# Redesigning a minibinder for 6-carboxy-5,6,7,8-tetrahydropterin synthase

Target sequence: MVPSSMTAPTAPRRDDSRGGRLDLTRPDIGFSAAHFSMIEGKSERLHGHNYRVALRAWGRVGEDGTLVDFGALKNALRAECAELDERVLLPGTSDTVTVRVDGDAVEAREATRRYVFPRDDVRILPIANTTCECLAAHLLARTRARLAELPVRLEVTVEELPGQSATMGE

Starting binder: QRYLNFSKDDAEEVEKLLKNIVLLPDDPDEEQNLNLEIAGVDISYKRKGKEFKITAKGDVSVEEFIEELKKLQ

All structures and binding effects described here were computed, not measured in a laboratory.

## Methionine in place of Val22

The binder's Val22 sat in a loop, resting against the target's Ile124 and Leu125. With methionine there, computed binding went down sharply. The candidate could not be placed reliably, so a poor fit for the longer side chain is only a guess. The starting design remained the baseline.

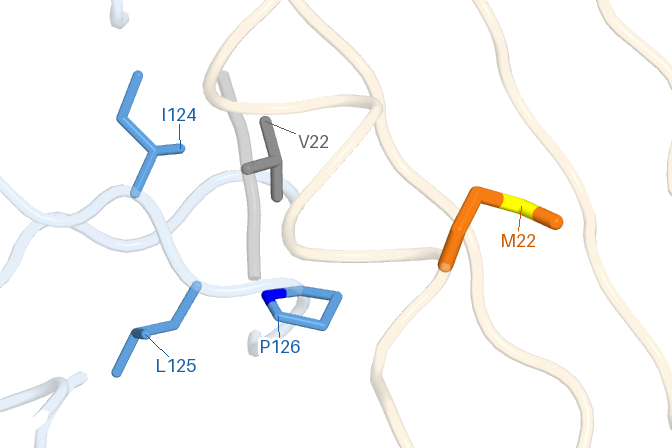
Methionine (orange) in place of Val22 (gray), overlaid on the earlier pose near the target's Ile124, Leu125 and Pro126 (blue). Here and below, any dashes link polar atoms that lie close in one sampled model; only those that persist from model to model count as bonds in the text.

## Tyrosine in place of Asn33

Asn33, on the binder's first strand, only grazed the target's Thr93 and Pro126. Tyrosine left predicted binding about the same and was not kept. Its ring lay against Thr93, while the binder's Leu36 lost touch with the target's Val99.

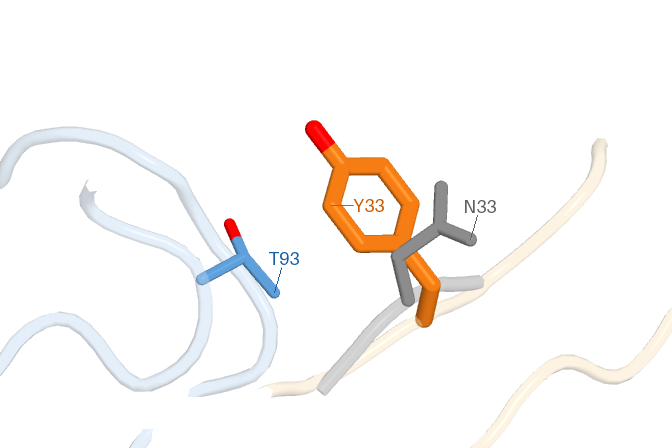
Tyrosine in place of Asn33, beside the target's Thr93.

## Phenylalanine in place of Leu36

On the same strand, Leu36 touched the target's Gly92 and Val99. The phenylalanine candidate was predicted to bind more weakly and was dropped. Its position on the target was uncertain, though the rigid ring may have fitted less well than leucine.

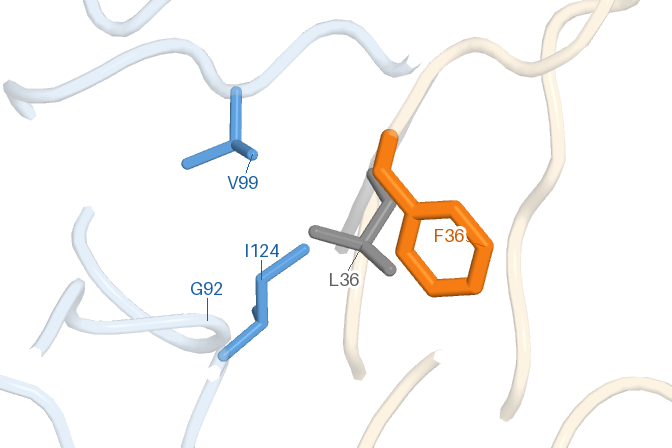
Phenylalanine in place of Leu36, with the target's Gly92, Val99 and Ile124.

## Valine in place of Gln32

Gln32, also on that strand, brushed the target's Pro126. Valine made the modelled interaction weaker, so glutamine stayed. Contact with Pro126 remained faint, and the binder's Glu30 reached the target's Ala141, neither of which explains the decline.

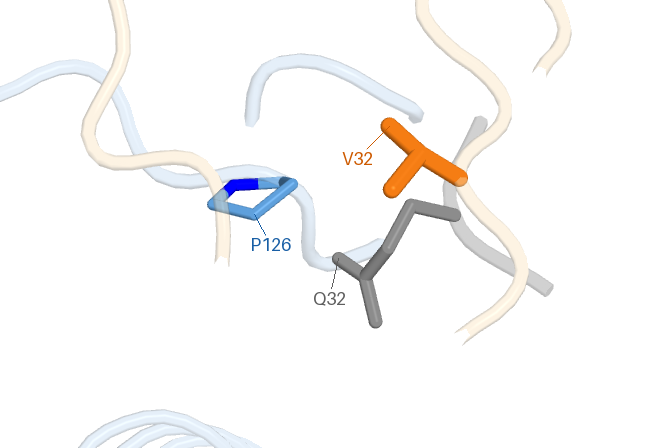
Valine in place of Gln32, near the target's Pro126.

## Glutamate in place of Leu72

Leu72, on the binder's second helix, leaned on the target's Val101, Gly103 and Arg119, and its backbone hydrogen-bonded to that arginine. With glutamate, the design was less likely to bind, by the model, and was set aside. No dependable pose emerged, but a charged group probably substituted poorly for nonpolar surface, even near an arginine.

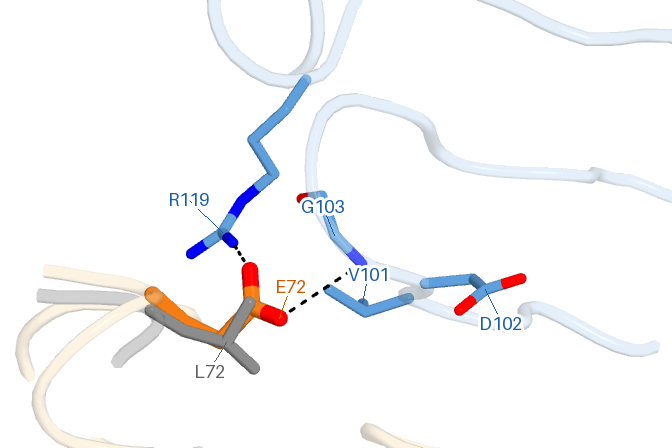
Glutamate in place of Leu72, with the target's Val101, Asp102, Gly103 and Arg119.

## Glutamine in place of Asn33

This replacement lengthened the binder's amide side chain that skimmed the target's Thr93 and Pro126. Computed binding hardly moved, and the baseline stood. Glutamine settled against Thr93, apparently to little benefit.

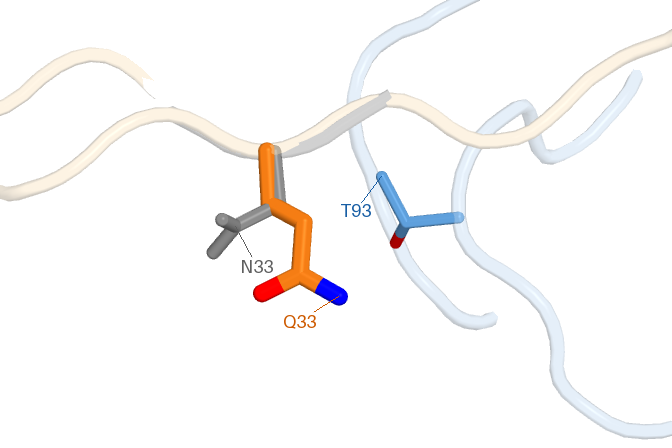
Glutamine in place of Asn33, beside the target's Thr93.

## Methionine in place of Ile38

The binder's Ile38, on the first strand, lay against the target's Val101. Methionine was predicted to bind worse and went no further. Without a trustworthy pose the cause is unclear, although branched isoleucine generally favors strands more than methionine does.

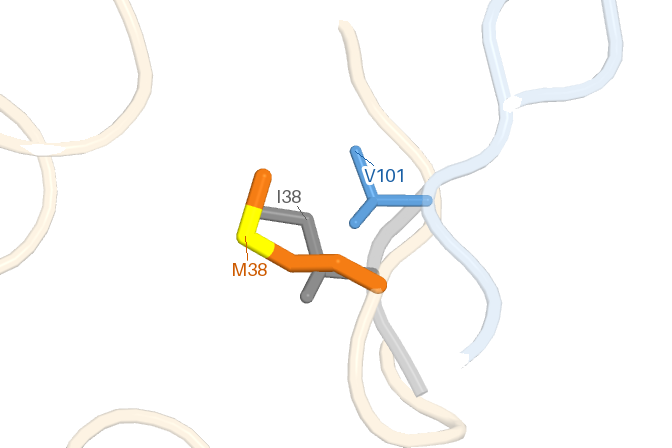
Methionine in place of Ile38, near the target's Val101.

## Phenylalanine in place of Asn33

Here a purely nonpolar ring replaced the binder's asparagine, with its faint contacts to the target's Thr93 and Pro126. The modelled interaction was essentially unchanged, so asparagine remained. Like tyrosine, phenylalanine met Thr93 while the binder's Leu36 left the target's Val99. Position 33 seemed indifferent to these chemistries.

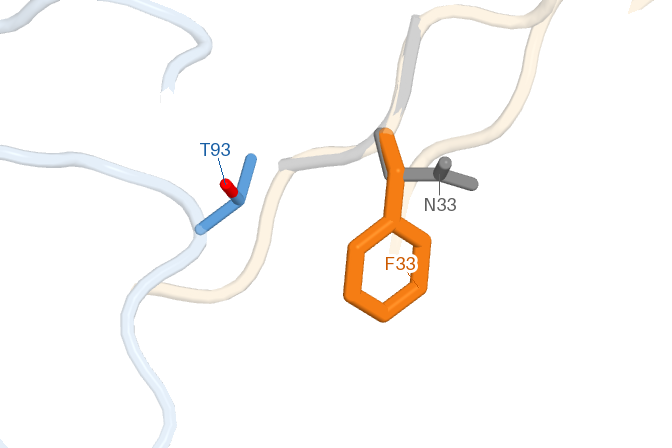
Phenylalanine in place of Asn33, beside the target's Thr93.

## Valine in place of Leu23

The binder's loop residue Leu23 touched the target's Arg123, Leu125 and Arg142, and formed a backbone hydrogen bond with Ile124. With valine, computed binding went up, and this candidate became the baseline.

Valine kept the backbone bond and nestled against the target's Leu125 and Pro126. Nearby, the binder's Ile21 reached the target's Val101, Pro25 met Pro126, and Asp26 formed a salt bridge with Arg142. The binder's Leu24 gave up its contacts with Pro126 and Arg142, and Asp29 no longer sat near the target's like-charged Glu170. The smaller side chain probably let the loop settle into a more favorable arrangement.

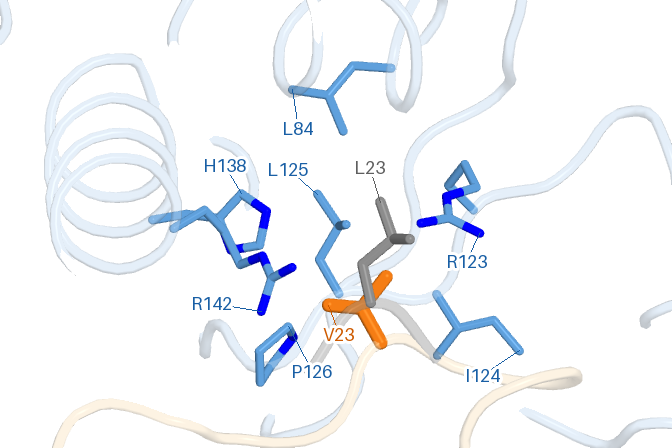
Valine in place of Leu23, among target residues including Ile124, Leu125, Pro126 and Arg142.

## Tyrosine in place of Leu72

In the new baseline, the binder's Leu72 touched the target's Gly103 and Arg119, with a backbone hydrogen bond to the latter. The tyrosine candidate was predicted to bind more tightly and took over as the baseline.

Tyrosine spanned the target's Val101, Gly103 and Arg119, and hydrogen-bonded to the backbone of Gly103. The binder's Glu37 also gained a salt bridge with the target's Arg100. A broad, uncharged ring with a polar tip likely suited this patch, supplying coverage that glutamate could not.

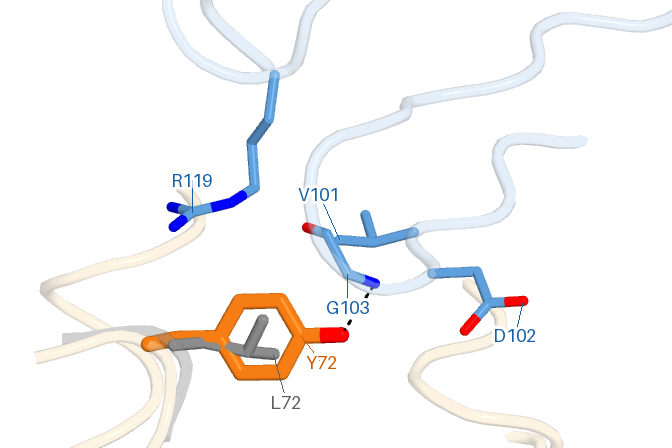
Tyrosine in place of Leu72, with the target's Val101, Asp102, Gly103 and Arg119.

## Serine in place of Asp29

By now, the binder's loop residue Asp29 had no lasting contact with the target. With serine, the modelled interaction got stronger, and the replacement joined the baseline. Serine made no persistent contact either, and the binder's Gln32 lost a hydrogen bond to the backbone of the target's Pro126. The contacts do not explain the gain, though removing a charge from this acidic loop may have helped.

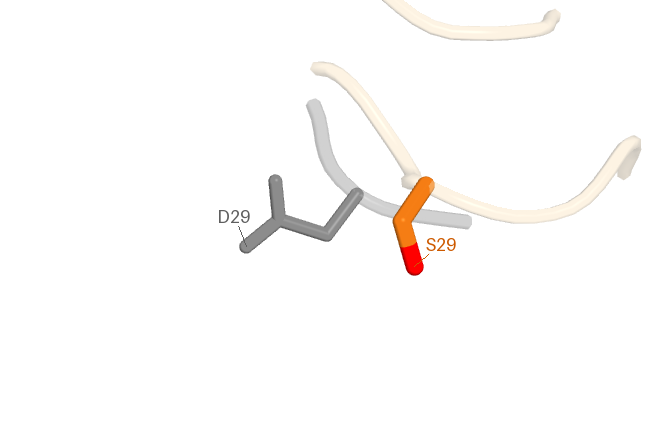
Serine in place of Asp29, with no target residue close enough to be drawn.

## Isoleucine in place of Leu36

The binder's Leu36 rested on the target's Val99 in this baseline. Swapping in its isomer sent computed binding down, so leucine was retained. Isoleucine actually reached further, touching the target's Val99, Val101 and Ile124, which leaves the loss unexplained. Together with the phenylalanine result, it suggests a preference for leucine's particular shape.

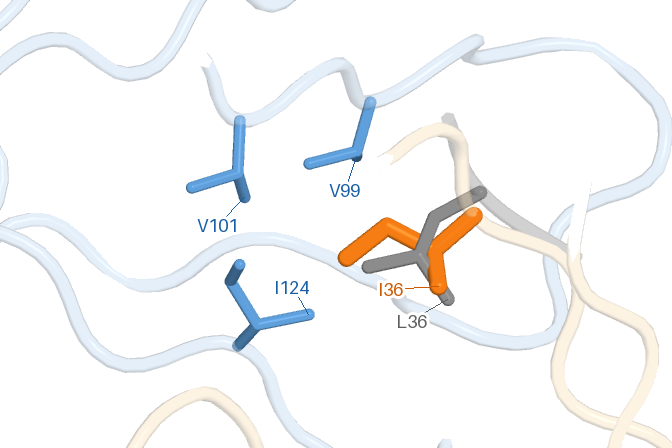
Isoleucine in place of Leu36, with the target's Val99, Val101 and Ile124.

## Glutamate in place of Pro25

Pro25, in the binder's loop, sat against the target's Pro126. The glutamate candidate was predicted to bind far worse and was discarded. Glutamate touched the target's Ala141 and Arg142 and hydrogen-bonded to the arginine's backbone. Meanwhile, the binder's Val23 left Pro126, and Asp26 lost its salt bridge to Arg142. Proline's rigidity may have held the loop where those contacts could form.

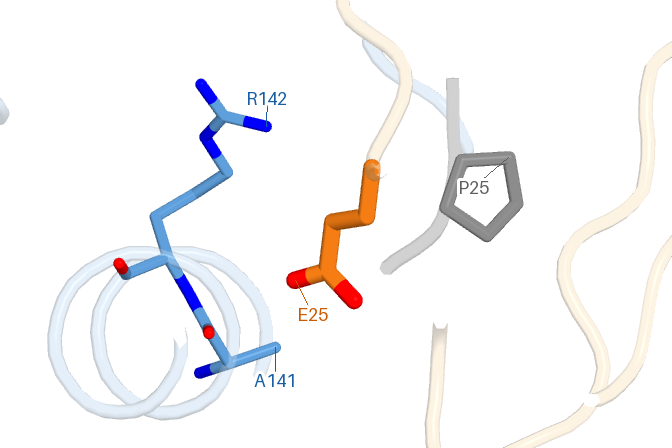
Glutamate in place of Pro25, near the target's Ala141 and Arg142, with the earlier binder overlaid on the new pose.

## Tyrosine in place of Val23

The binder's Val23 lay against the target's Leu125 and Pro126, its backbone bonded to Ile124. Tyrosine made the modelled interaction much weaker, leaving the baseline unchanged.

The new side chain touched the target's Glu80, Glu83, Arg123, Leu125 and Arg142, hydrogen-bonding to Glu80 and Arg142. However, the binder's Pro25 came off Pro126, and Asp26 lost its salt bridge. The ring's bulk seems to have pushed the loop back toward its starting arrangement.

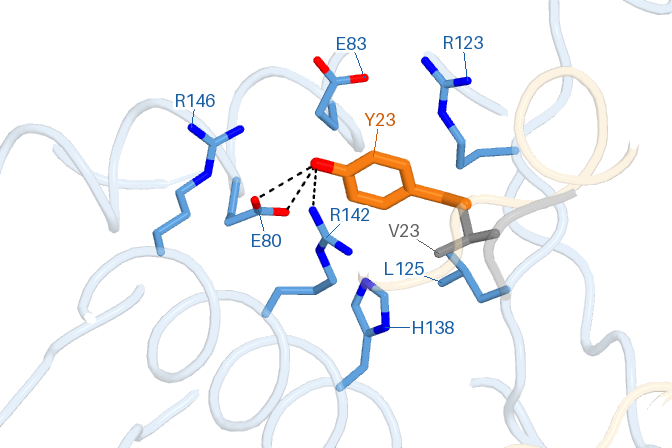
Tyrosine in place of Val23, among target residues including Glu80, Glu83, Arg123 and Arg142.

## Phenylalanine in place of Val23

This replacement put a ring without a hydroxyl where the binder's valine met the target's Ile124, Leu125 and Pro126. Computed binding fell steeply, and valine stayed. Phenylalanine kept the backbone bond but lay against the target's Glu83 and Arg123. The binder's Pro25 and Asp26 again lost their partners, pointing to size as the likely problem for both rings.

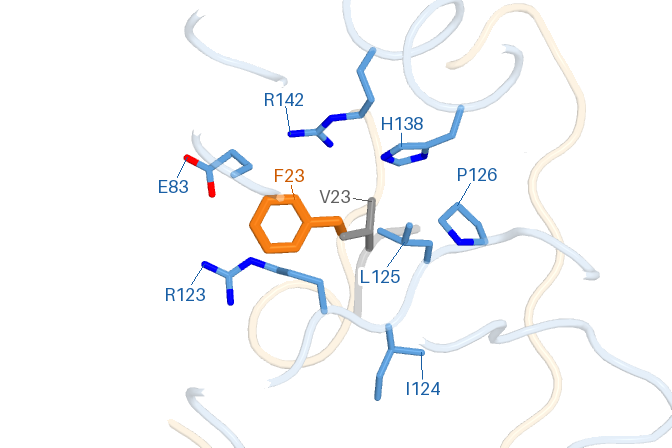
Phenylalanine in place of Val23, among target residues including Glu83, Arg123, Ile124 and Arg142.

## What the target wants from a binder

The best design carried valine in place of Leu23, serine in place of Asp29 and tyrosine in place of Leu72. It was predicted to bind far better than the starting design, with a confidently modelled interface.

Final binder: QRYLNFSKDDAEEVEKLLKNIVVLPDDPSEEQNLNLEIAGVDISYKRKGKEFKITAKGDVSVEEFIEELKKYQ

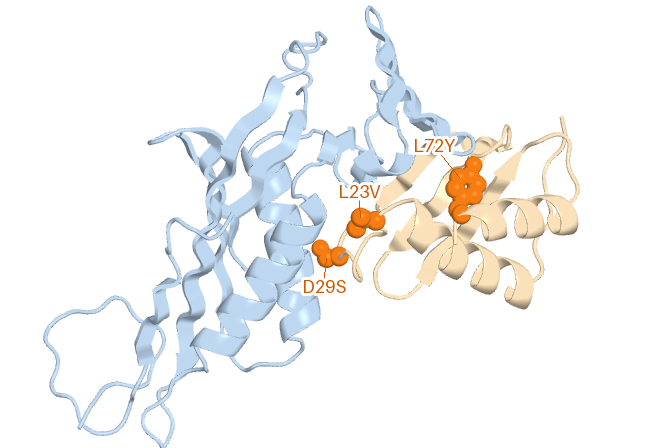
The final complex, with the target in pale blue, the binder in pale orange and the replaced side chains as orange spheres.

The predictions favor a binder strand running along the target, with backbone hydrogen bonds from Asn35 to the target's Gly92, from Glu37 to Val99 and Val101, and from Ala39 to Val101. That strand did best with leucine at 36 and isoleucine at 38, while its Glu37 paired with the target's Arg100.

In the binder's loop, they favor compact valines at 22 and 23 against the target's Ile124 to Pro126, followed by Pro25 and an Asp26 that can reach the target's Arg142. Serine was preferred to aspartate at binder position 29. At 72, they favor tyrosine, covering the target's Val101, Gly103 and Arg119.

On the binder, the predictions argue against methionine at 22 or 38, aromatic rings at 23, glutamate at 25 or 72, valine at 32, and phenylalanine or isoleucine at 36. Position 33 tolerated every replacement tried, and extra contacts alone were no guarantee of tighter predicted binding.